# Minibinder variants against holo-[acyl-carrier-protein] synthase

The target was holo-[acyl-carrier-protein] synthase from Chloroflexota.

Target sequence: MTNAIGVDIIENHRIELAIQKHGSRFLNRVFTSQELQYCKGRIPSLAVRWAAKESVGKAFGTGISGISFTDIEVVCDEHGKPFIVLHGNAKRLASEKGFNTVHVSLSHTRETSIAFVVID

Starting binder sequence: HITVKSKKLDGDTLTVTLNDKDNDTLVLSLKDMKEEQVGKDDVAYSKDVTIKSGERINVQMNLDKKTGKFLVIIYILDQQ

Co-folded model of the target and the binder:
């Protein structure tokens, strides 16, 4: 039973510009060390993870306000299938709202990334 | 708070100027960097460097071999 949904689309070059402008401060504020290790600097991979975090914020109905981007972690299984792990305030908020599972789907082109989140 | 001020790849020589306290300029040979395939047409070159402040960083250059475009990313190495 679906309790919430969120979607976000982003132009990949916006992530590149953020890196150029803010450097490691941007990367460490938004991505976990595990996410950075998986992405290996590939801009579309970073952009879809940004979109996933934004999508969770939209599904929560609060945006990212009051939670850290690193509290919303995209993890890939052995087949490359993405799933969401919640930490810190994001995990606490999900529990308070009665959210059980955060489902995610990611897609990108060379230019654009999209994430779609369903929470049940 | 370290960002890239300028970057240039000339043959196998990567030159990176940083927006840091000391305005460090790094001249790195790709032959001295760790090479890793990170996509079908994408290769990453990386190296750990100590800058003038004594801070340790990882310099990563991701090269799109199809277009020749590249991006330089600086990672801070805490507790390394």
């Amino acid at each position: 039973m679906t309790n919430a949904i969120g979607v976000d689309i982003i132009e990949n070059h916006r992530i590149e510009l953020a890196i150029q402008k803010h450097g490691s401060r941007f990367l460490n504020r938004v991505f976990t060390s595990q996410e950075l290790q998986y992405c290996k600097g590939r801009i579309p991979s970073l952009a879809v993870r940004w979109a996933a975090k934004e999508s969770v914020g939209k599904a929560f109905g609060t945006g990212i306000s009051g939670i850290s981007f690193t509290d919303i972690e995209v993890v890939c299984d052995e087949h490359g299938k993405p799933f969401i792990v919640l930490h810190g305030n994001a995990k606490r908020l999900a529990s308070e709202k009665g959210f059980n599972t955060v489902h995610v789907s990611l897609s990108h082109t060379r230019e654009t990334s999209i994430a779609f989140v369903v929470i049940d | 708070h370290i960002t890239v001020k300028s970057k240039k790849l000339d043959g196998d020589t990567l030159t990176v100027t940083l927006n840091d306290k000391d305005n460090d300029t790094l001249v790195l040979s790709l032959k001295d960097m760790k090479e890793e395939q990170v996509g079908k047409d994408d290769v990453a070159y990386s190296k750990d460097v100590t800058i003038k402040s004594g801070e340790r960083i990882n310099v990563q250059m991701n090269l799109d071999k199809k277009t020749g475009k590249f991006l330089v990313i600086i990672y801070i190495l805490d507790q390394q």

All structures and binding outcomes here were predicted by computer, not measured.

## H1→D + V38→Q

In the starting binder, the first reference, terminal H1 only grazed target R25. Binder V38, on strand 4, lay against target K40 and R42 and made a backbone hydrogen bond to R42. With H1→D + V38→Q, the binder was predicted to grip the target more tightly, and this candidate became the reference.

Binder D1 settled against target R25, while Q38 stayed against target R42 and hydrogen-bonded to the K40 backbone. Elsewhere, binder I2 gained backbone hydrogen bonds with target S24, D42 gained a salt bridge to target R110, and N62 lost its bond to target K40. Closer contact at the N-terminus may have helped, though this candidate alone could not separate the mutations.

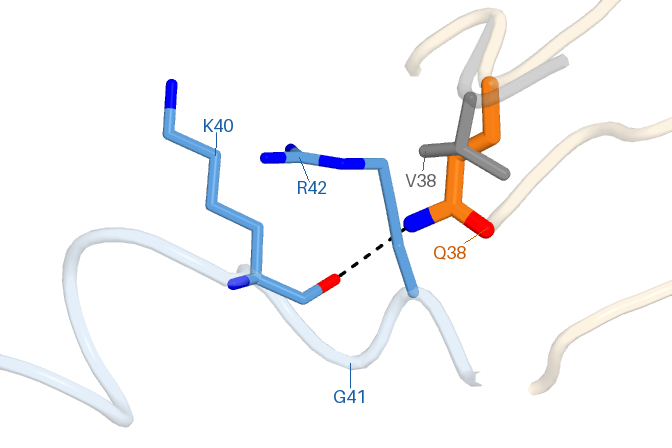
V38→Q, with the old binder laid onto the new pose, showing the old side chain in gray, the new one in orange and target K40, G41 and R42 in blue. Each close-up shows one of several predicted models, with close polar atoms joined by dashes; the text follows the consensus of the predictions, so the two can differ.

## D1→A

D1→A removed the carboxylate from the binder residue resting on target R25. The prediction suggested poorer binding, and D1 was kept. Alanine still lay against R25, so the contacts did not explain the loss.

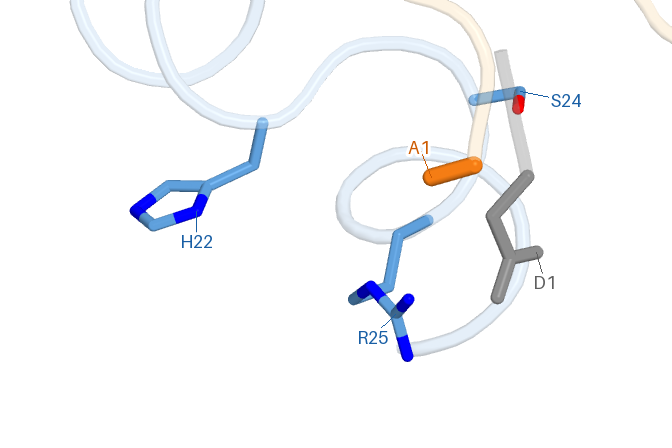
D1→A with target H22, S24 and R25.

## Q38→V

Q38→V restored the starting residue on strand 4, where glutamine touched target R42 and bonded to the K40 backbone. Predicted binding was essentially unchanged, and the reference stayed.

Valine recovered its original contacts, and binder N62 regained its bond to target K40. The bonds from binder I2 to target S24 and from binder Y75 to target G41 disappeared at no net cost. Since either residue served at position 38, the earlier gain probably came from H1→D.

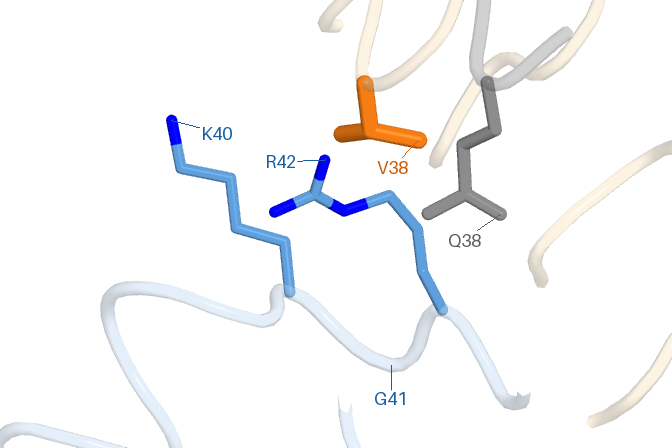
Q38→V with target K40, G41 and R42.

## D42→E + N62→A + I76→L

Binder D42 on strand 5 formed a salt bridge with target R110, N62 on strand 6 bonded to the target G41 backbone, and I76 on strand 7 leaned on target S24. D42→E + N62→A + I76→L was expected to lower affinity sharply and was dropped.

The binder could no longer be placed reliably. Alanine cannot replace asparagine's side-chain hydrogen bond, which offered one explanation, but any of the three mutations could have contributed.

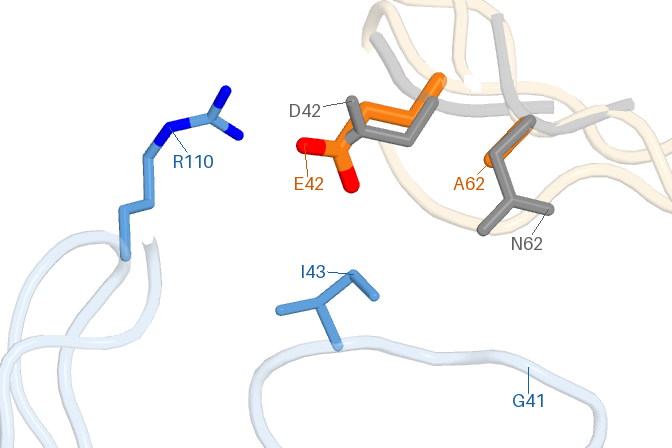
N62→A and D42→E laid onto the reference pose, with target G41, I43 and R110.

## D1→K + I2→H + E36→T

Binder D1 touched target R25, the I2 backbone bonded to target S24, and E36 on strand 4 paired with the charge of target K40. In silico, D1→K + I2→H + E36→T greatly reduced affinity, so the reference stood.

No dependable bound structure emerged. Removing two acids and adding a lysine may have suited this basic surface poorly, although the effect of I2→H could not be separated.

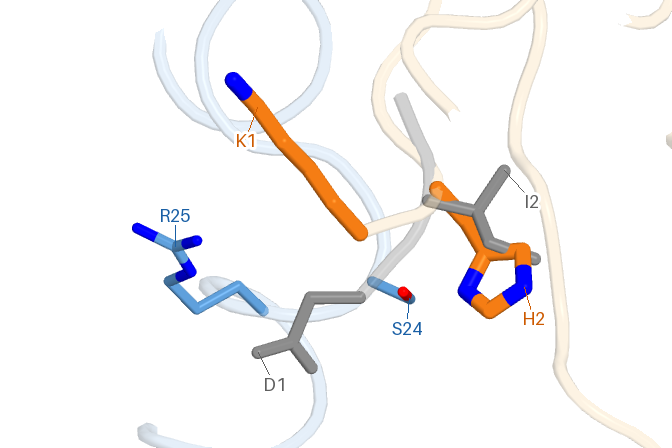
D1→K and I2→H with target S24 and R25.

## Q60→R

Q60→R replaced a strand 6 glutamine that hydrogen-bonded to the backbone of target K40. The candidate ranked far below the reference in predicted binding and was set aside.

Its new contacts were uncertain, but the loss belonged to this one mutation. A longer, positively charged side chain probably fitted badly so close to the target backbone, with target K40 and R42 nearby.

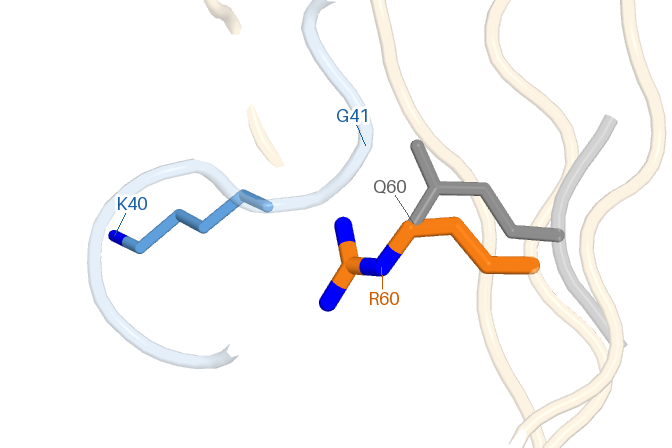
Q60→R with target K40 and G41.

## D42→E + N62→V

D42→E + N62→V lengthened the binder acid paired with target R110 and replaced the amide bonded to target G41. The modelled grip was much looser, and neither mutation was carried forward.

The docking was too uncertain to read. Valine, like alanine, lacks a hydrogen-bonding side chain, but both N62 candidates so far also carried D42→E, leaving the cause open.

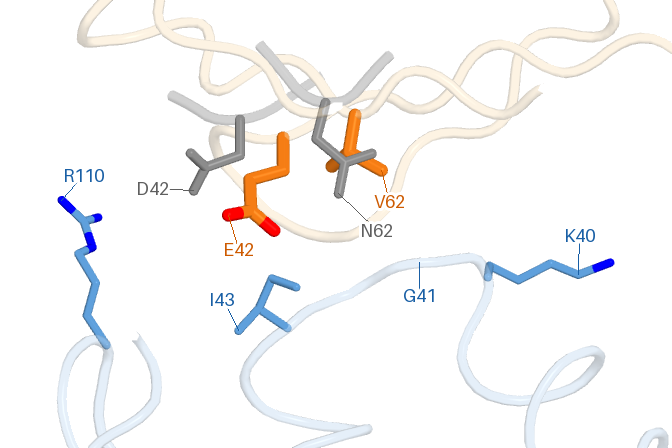
N62→V and D42→E with target K40, G41, I43 and R110.

## I2→F + I73→T + Y75→Q

Binder I2 bonded through its backbone to target S24. On strand 7, I73 covered target I19 and G41, while Y75 touched target L27 and bonded to the G41 backbone. The calculation for I2→F + I73→T + Y75→Q suggested far poorer binding, and the reference was retained.

No trustworthy pose was found. Making two strand 7 residues smaller and more polar plausibly weakened a hydrophobic patch, though the bulkier F2 might also have interfered.

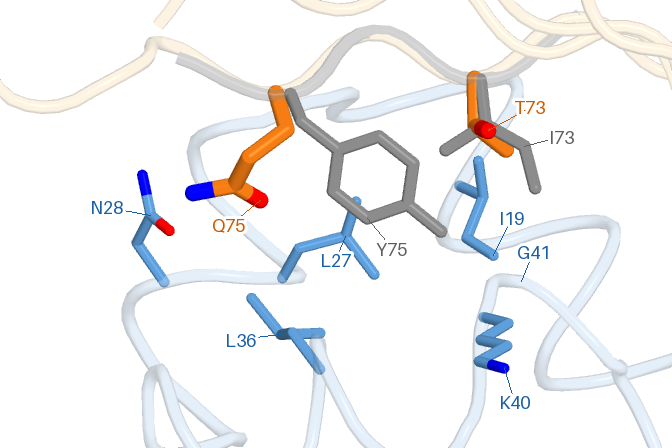
Y75→Q and I73→T laid onto the reference pose, with target I19, L27, N28, L36, K40 and G41.

## D42→E + I74→V + D78→P

Binder D42 paired with target R110, I74 on strand 7 skimmed target S24 and L27, and loop residue D78 had no lasting contact. With D42→E + I74→V + D78→P, predicted binding improved greatly, and the candidate became the reference.

Binder P78 now rested on target S33, V74 remained marginal, and E42 made no steady contact. Binder D64 also lost a salt bridge to target R110. Binder Q38 and Q60 traded their bonds to the target K40 backbone for bonds to target R42 and the L36 backbone, respectively.

Proline may have stiffened the loop while adding contact, but no candidate isolated it. The tolerance of E42 here made the N62 mutations likelier causes of the earlier losses.

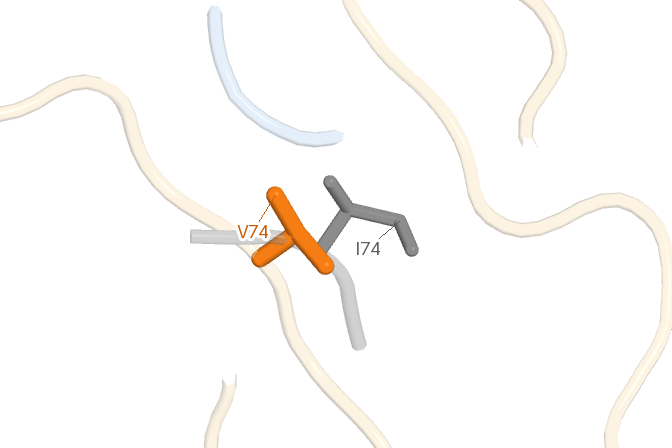
I74→V, with no target residue close enough to be drawn.

## D1→Y + Q60→W

In the new reference, binder D1 formed a salt bridge with target R25, and Q60 lay against target K40 while bonding to the L36 and G41 backbones. D1→Y + Q60→W was expected to cut affinity severely and was not kept.

The complex was not modelled with confidence. Tryptophan was probably too bulky to reproduce glutamine's bonds, although D1→Y may have shared the blame.

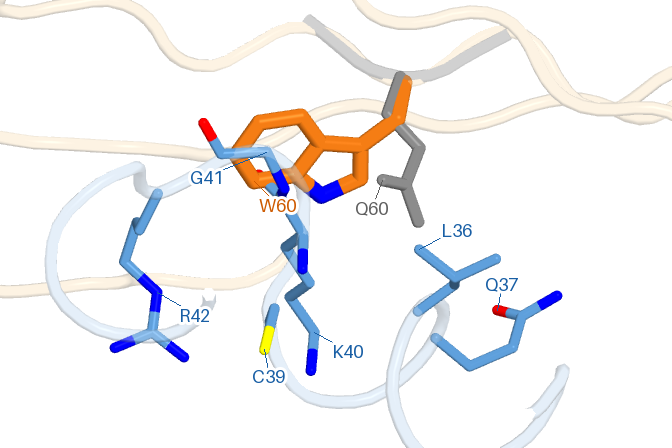
Q60→W laid onto the reference pose, with target L36, Q37 and C39 through R42.

## E42→Y + Q60→R + N62→Y

Binder E42 had no stable partner, Q60 bonded to the target L36 and G41 backbones, and N62 brushed target K40, G41 and R42. Computed affinity fell steeply with E42→Y + Q60→R + N62→Y, leaving the reference in place.

No reliable contacts could be assigned. Q60→R had already been damaging alone and may have been enough to cause this result.

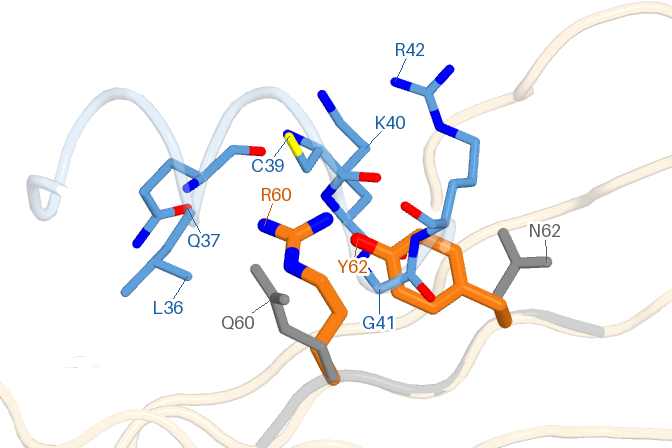
N62→Y and Q60→R laid onto the reference pose, with target L36, Q37 and C39 through R42.

## E42→L + L71→Y

E42→L + L71→Y changed a binder acid without steady contacts and a strand 7 leucine that sat against target I43. As a predicted binder, the candidate fell far below the reference and was discarded.

Its placement was unresolved. Because E42 made so little contact, crowding by the larger tyrosine near target I43 seemed the likelier cause.

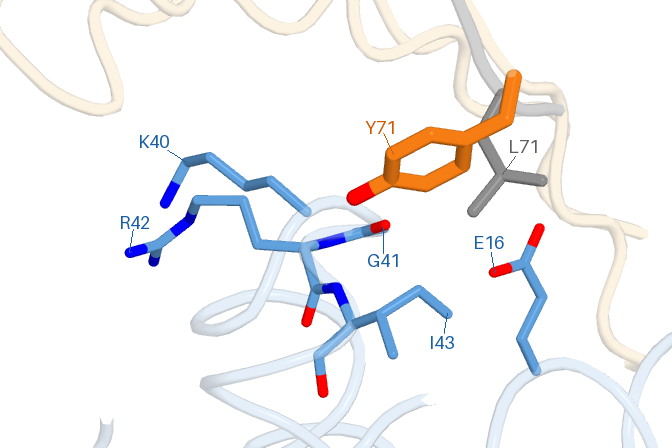
L71→Y laid onto the reference pose, with target E16 and K40 through I43.

## N58→H

Binder N58, on strand 6, had no persistent contact with the target. Once N58→H was made, the predicted grip tightened, and this candidate became the reference.

Histidine made no steady contact either. Binder Q38 and Q60 regained their bonds to the target K40 backbone, and L71 reached target Q20. Meanwhile, binder E36 lost its salt bridge to target K40, and Q38 its hydrogen bond to target R42. The benefit was probably indirect, perhaps a small shift in how the sheet sat.

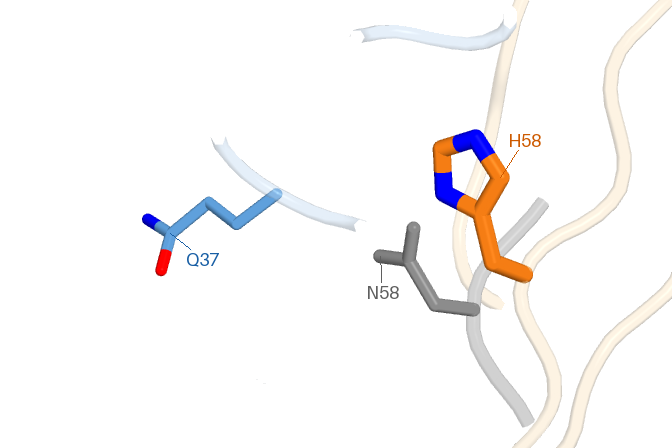
N58→H with target Q37.

## D1→Q + I2→E + Q60→S

Binder D1 lay on target R25, I2 bonded to target S24, and Q60 bonded to the target K40 backbone. Modelling D1→Q + I2→E + Q60→S pointed to much poorer binding, so the reference held.

There was no credible pose to inspect. Serine may have been too short to reach the backbone as glutamine did, but the terminal mutations confounded that reading.

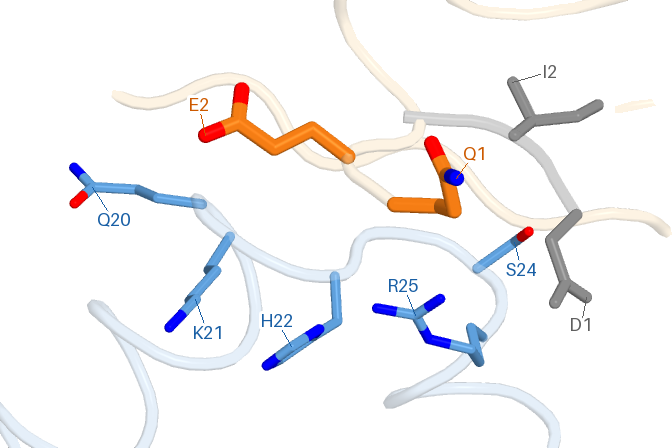
I2→E and D1→Q with target Q20, K21, H22, S24 and R25.

## D1→G + Q60→R + L71→F

Binder D1 met target R25, Q60 bonded to target K40, and L71 nestled among target E16, Q20 and I43. Predicted binding was greatly weakened by D1→G + Q60→R + L71→F, and the set was dropped.

The bound arrangement was again uncertain. Q60→R was the leading suspect, so little could be learned about phenylalanine at position 71.

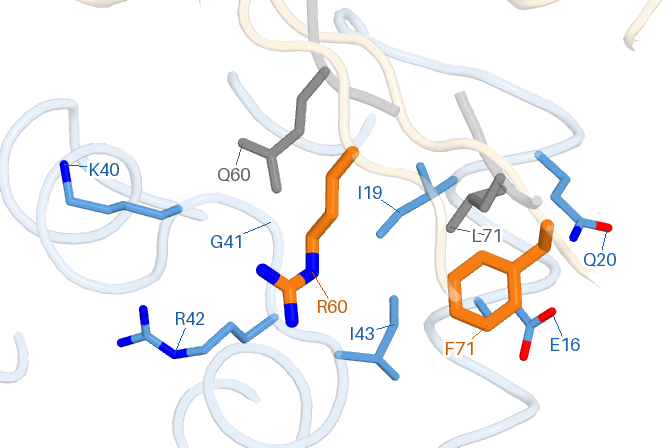
L71→F and Q60→R with target E16, I19, Q20 and K40 through I43.

## D1→G

D1→G alone removed the binder side chain that touched target R25. It was expected to leave affinity roughly intact, and the reference kept D1.

Glycine only brushed target S24 and R25, so an acid was apparently not essential here, and D1→G was unlikely to have driven the preceding loss. The contacts did not explain why glycine was tolerated when alanine, in an earlier reference, was not.

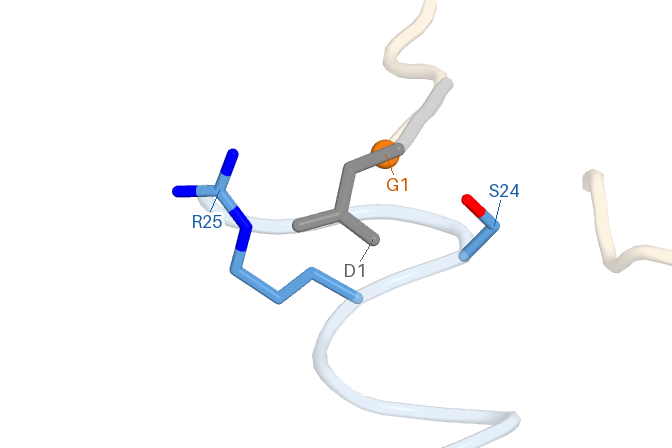
D1→G with target S24 and R25.

## D1→N + E36→Q + Y75→F

Binder D1 touched target R25, E36 now only grazed target K40, and Y75 lay across target L27 and L36. In silico, D1→N + E36→Q + Y75→F lowered affinity, and it was not adopted.

Binder N1 hydrogen-bonded to target S24 and the H22 and R25 backbones, Q36 rested on target K40, and F75 kept both leucine contacts. Binder L71 lost touch with target E16. Removing two negative charges or the tyrosine hydroxyl may have outweighed the added bonds, but the contacts did not settle the cause.

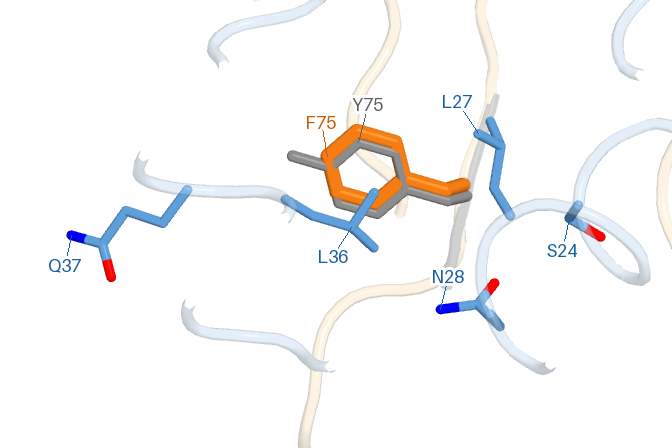
Y75→F with target S24, L27, N28, L36 and Q37.

## Q38→E

Q38→E put an acid in place of the binder amide that bonded to the target K40 backbone and lay against R42. The candidate was predicted to bind far less well than the reference, which kept Q38.

Glutamate formed a salt bridge with target R42 but lost the backbone bond. Valine had managed without that particular bond, so the charge itself was the likelier problem. A carboxylate is costly to strip of water and is repelled by backbone carbonyl oxygens.

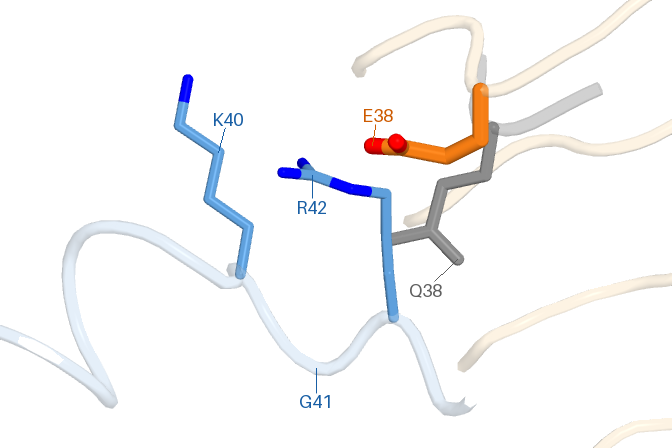
Q38→E with target K40, G41 and R42.

## Y75→H

Y75→H changed the binder ring spanning target L27 and L36. The predicted grip was far looser, and Y75 stayed.

Histidine touched both leucines, and binder I73 gained contact with target I19, so the contacts alone did not explain the drop. A smaller, more polar ring probably covered this hydrophobic surface less well.

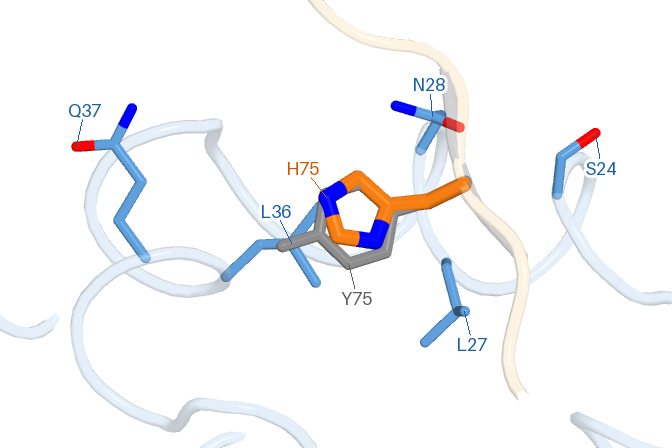
Y75→H with target S24, L27, N28, L36 and Q37.

## H1→D + V38→Q + D42→E + N58→H + I74→V + D78→P

The best design was the reference established by N58→H, which carried these six mutations. It was predicted to bind far better than the start, with a confidently modelled interface.

Final binder sequence: DITVKSKKLDGDTLTVTLNDKDNDTLVLSLKDMKEEQQGKDEVAYSKDVTIKSGERIHVQMNLDKKTGKFLVIVYILPQQ

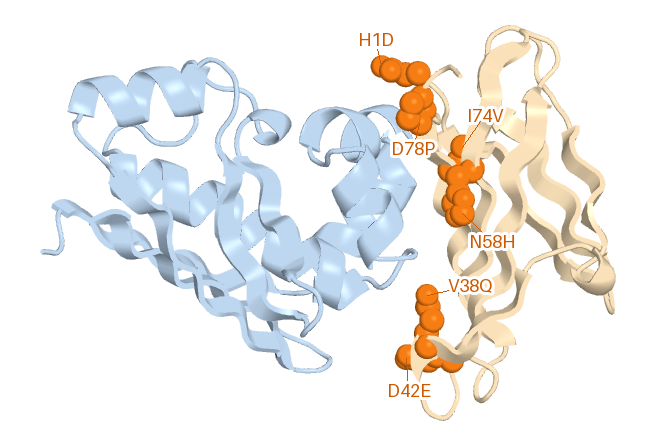
The whole final complex, with the target in pale blue, the binder in pale orange and side chains that differ from the start as orange spheres.

The predictions favored neutral hydrogen-bond donors against the backbone of the target's K40–G41 loop: glutamine at binder position 60, probably asparagine at 62, and glutamine at 38, where valine also served. Beside these, they favored a hydrophobic strand 7, with L71 against target E16, Q20 and I43, I73 over target G41, and the large ring of Y75 across target L27 and L36. Binder I76 touched target S24 and made a backbone bond to N28.

At the edges, binder D1, I2 and T3 met target R25, S24 and H22, with glycine also acceptable at position 1. Binder P78 on target S33 was favored as a set with E42 and V74, and H58 helped without steady contact.

The clearest things to avoid in the binder were arginine at 60, glutamate at 38, histidine at 75 and, less severely, alanine at 1. Replacing N62, L71 or I73 also fared badly, though these were only changed in combination. Despite the target's basic residues, predicted binding improved while salt bridges to its K40 and R110 were lost, suggesting that backbone hydrogen bonds and hydrophobic fit mattered more than charge pairing.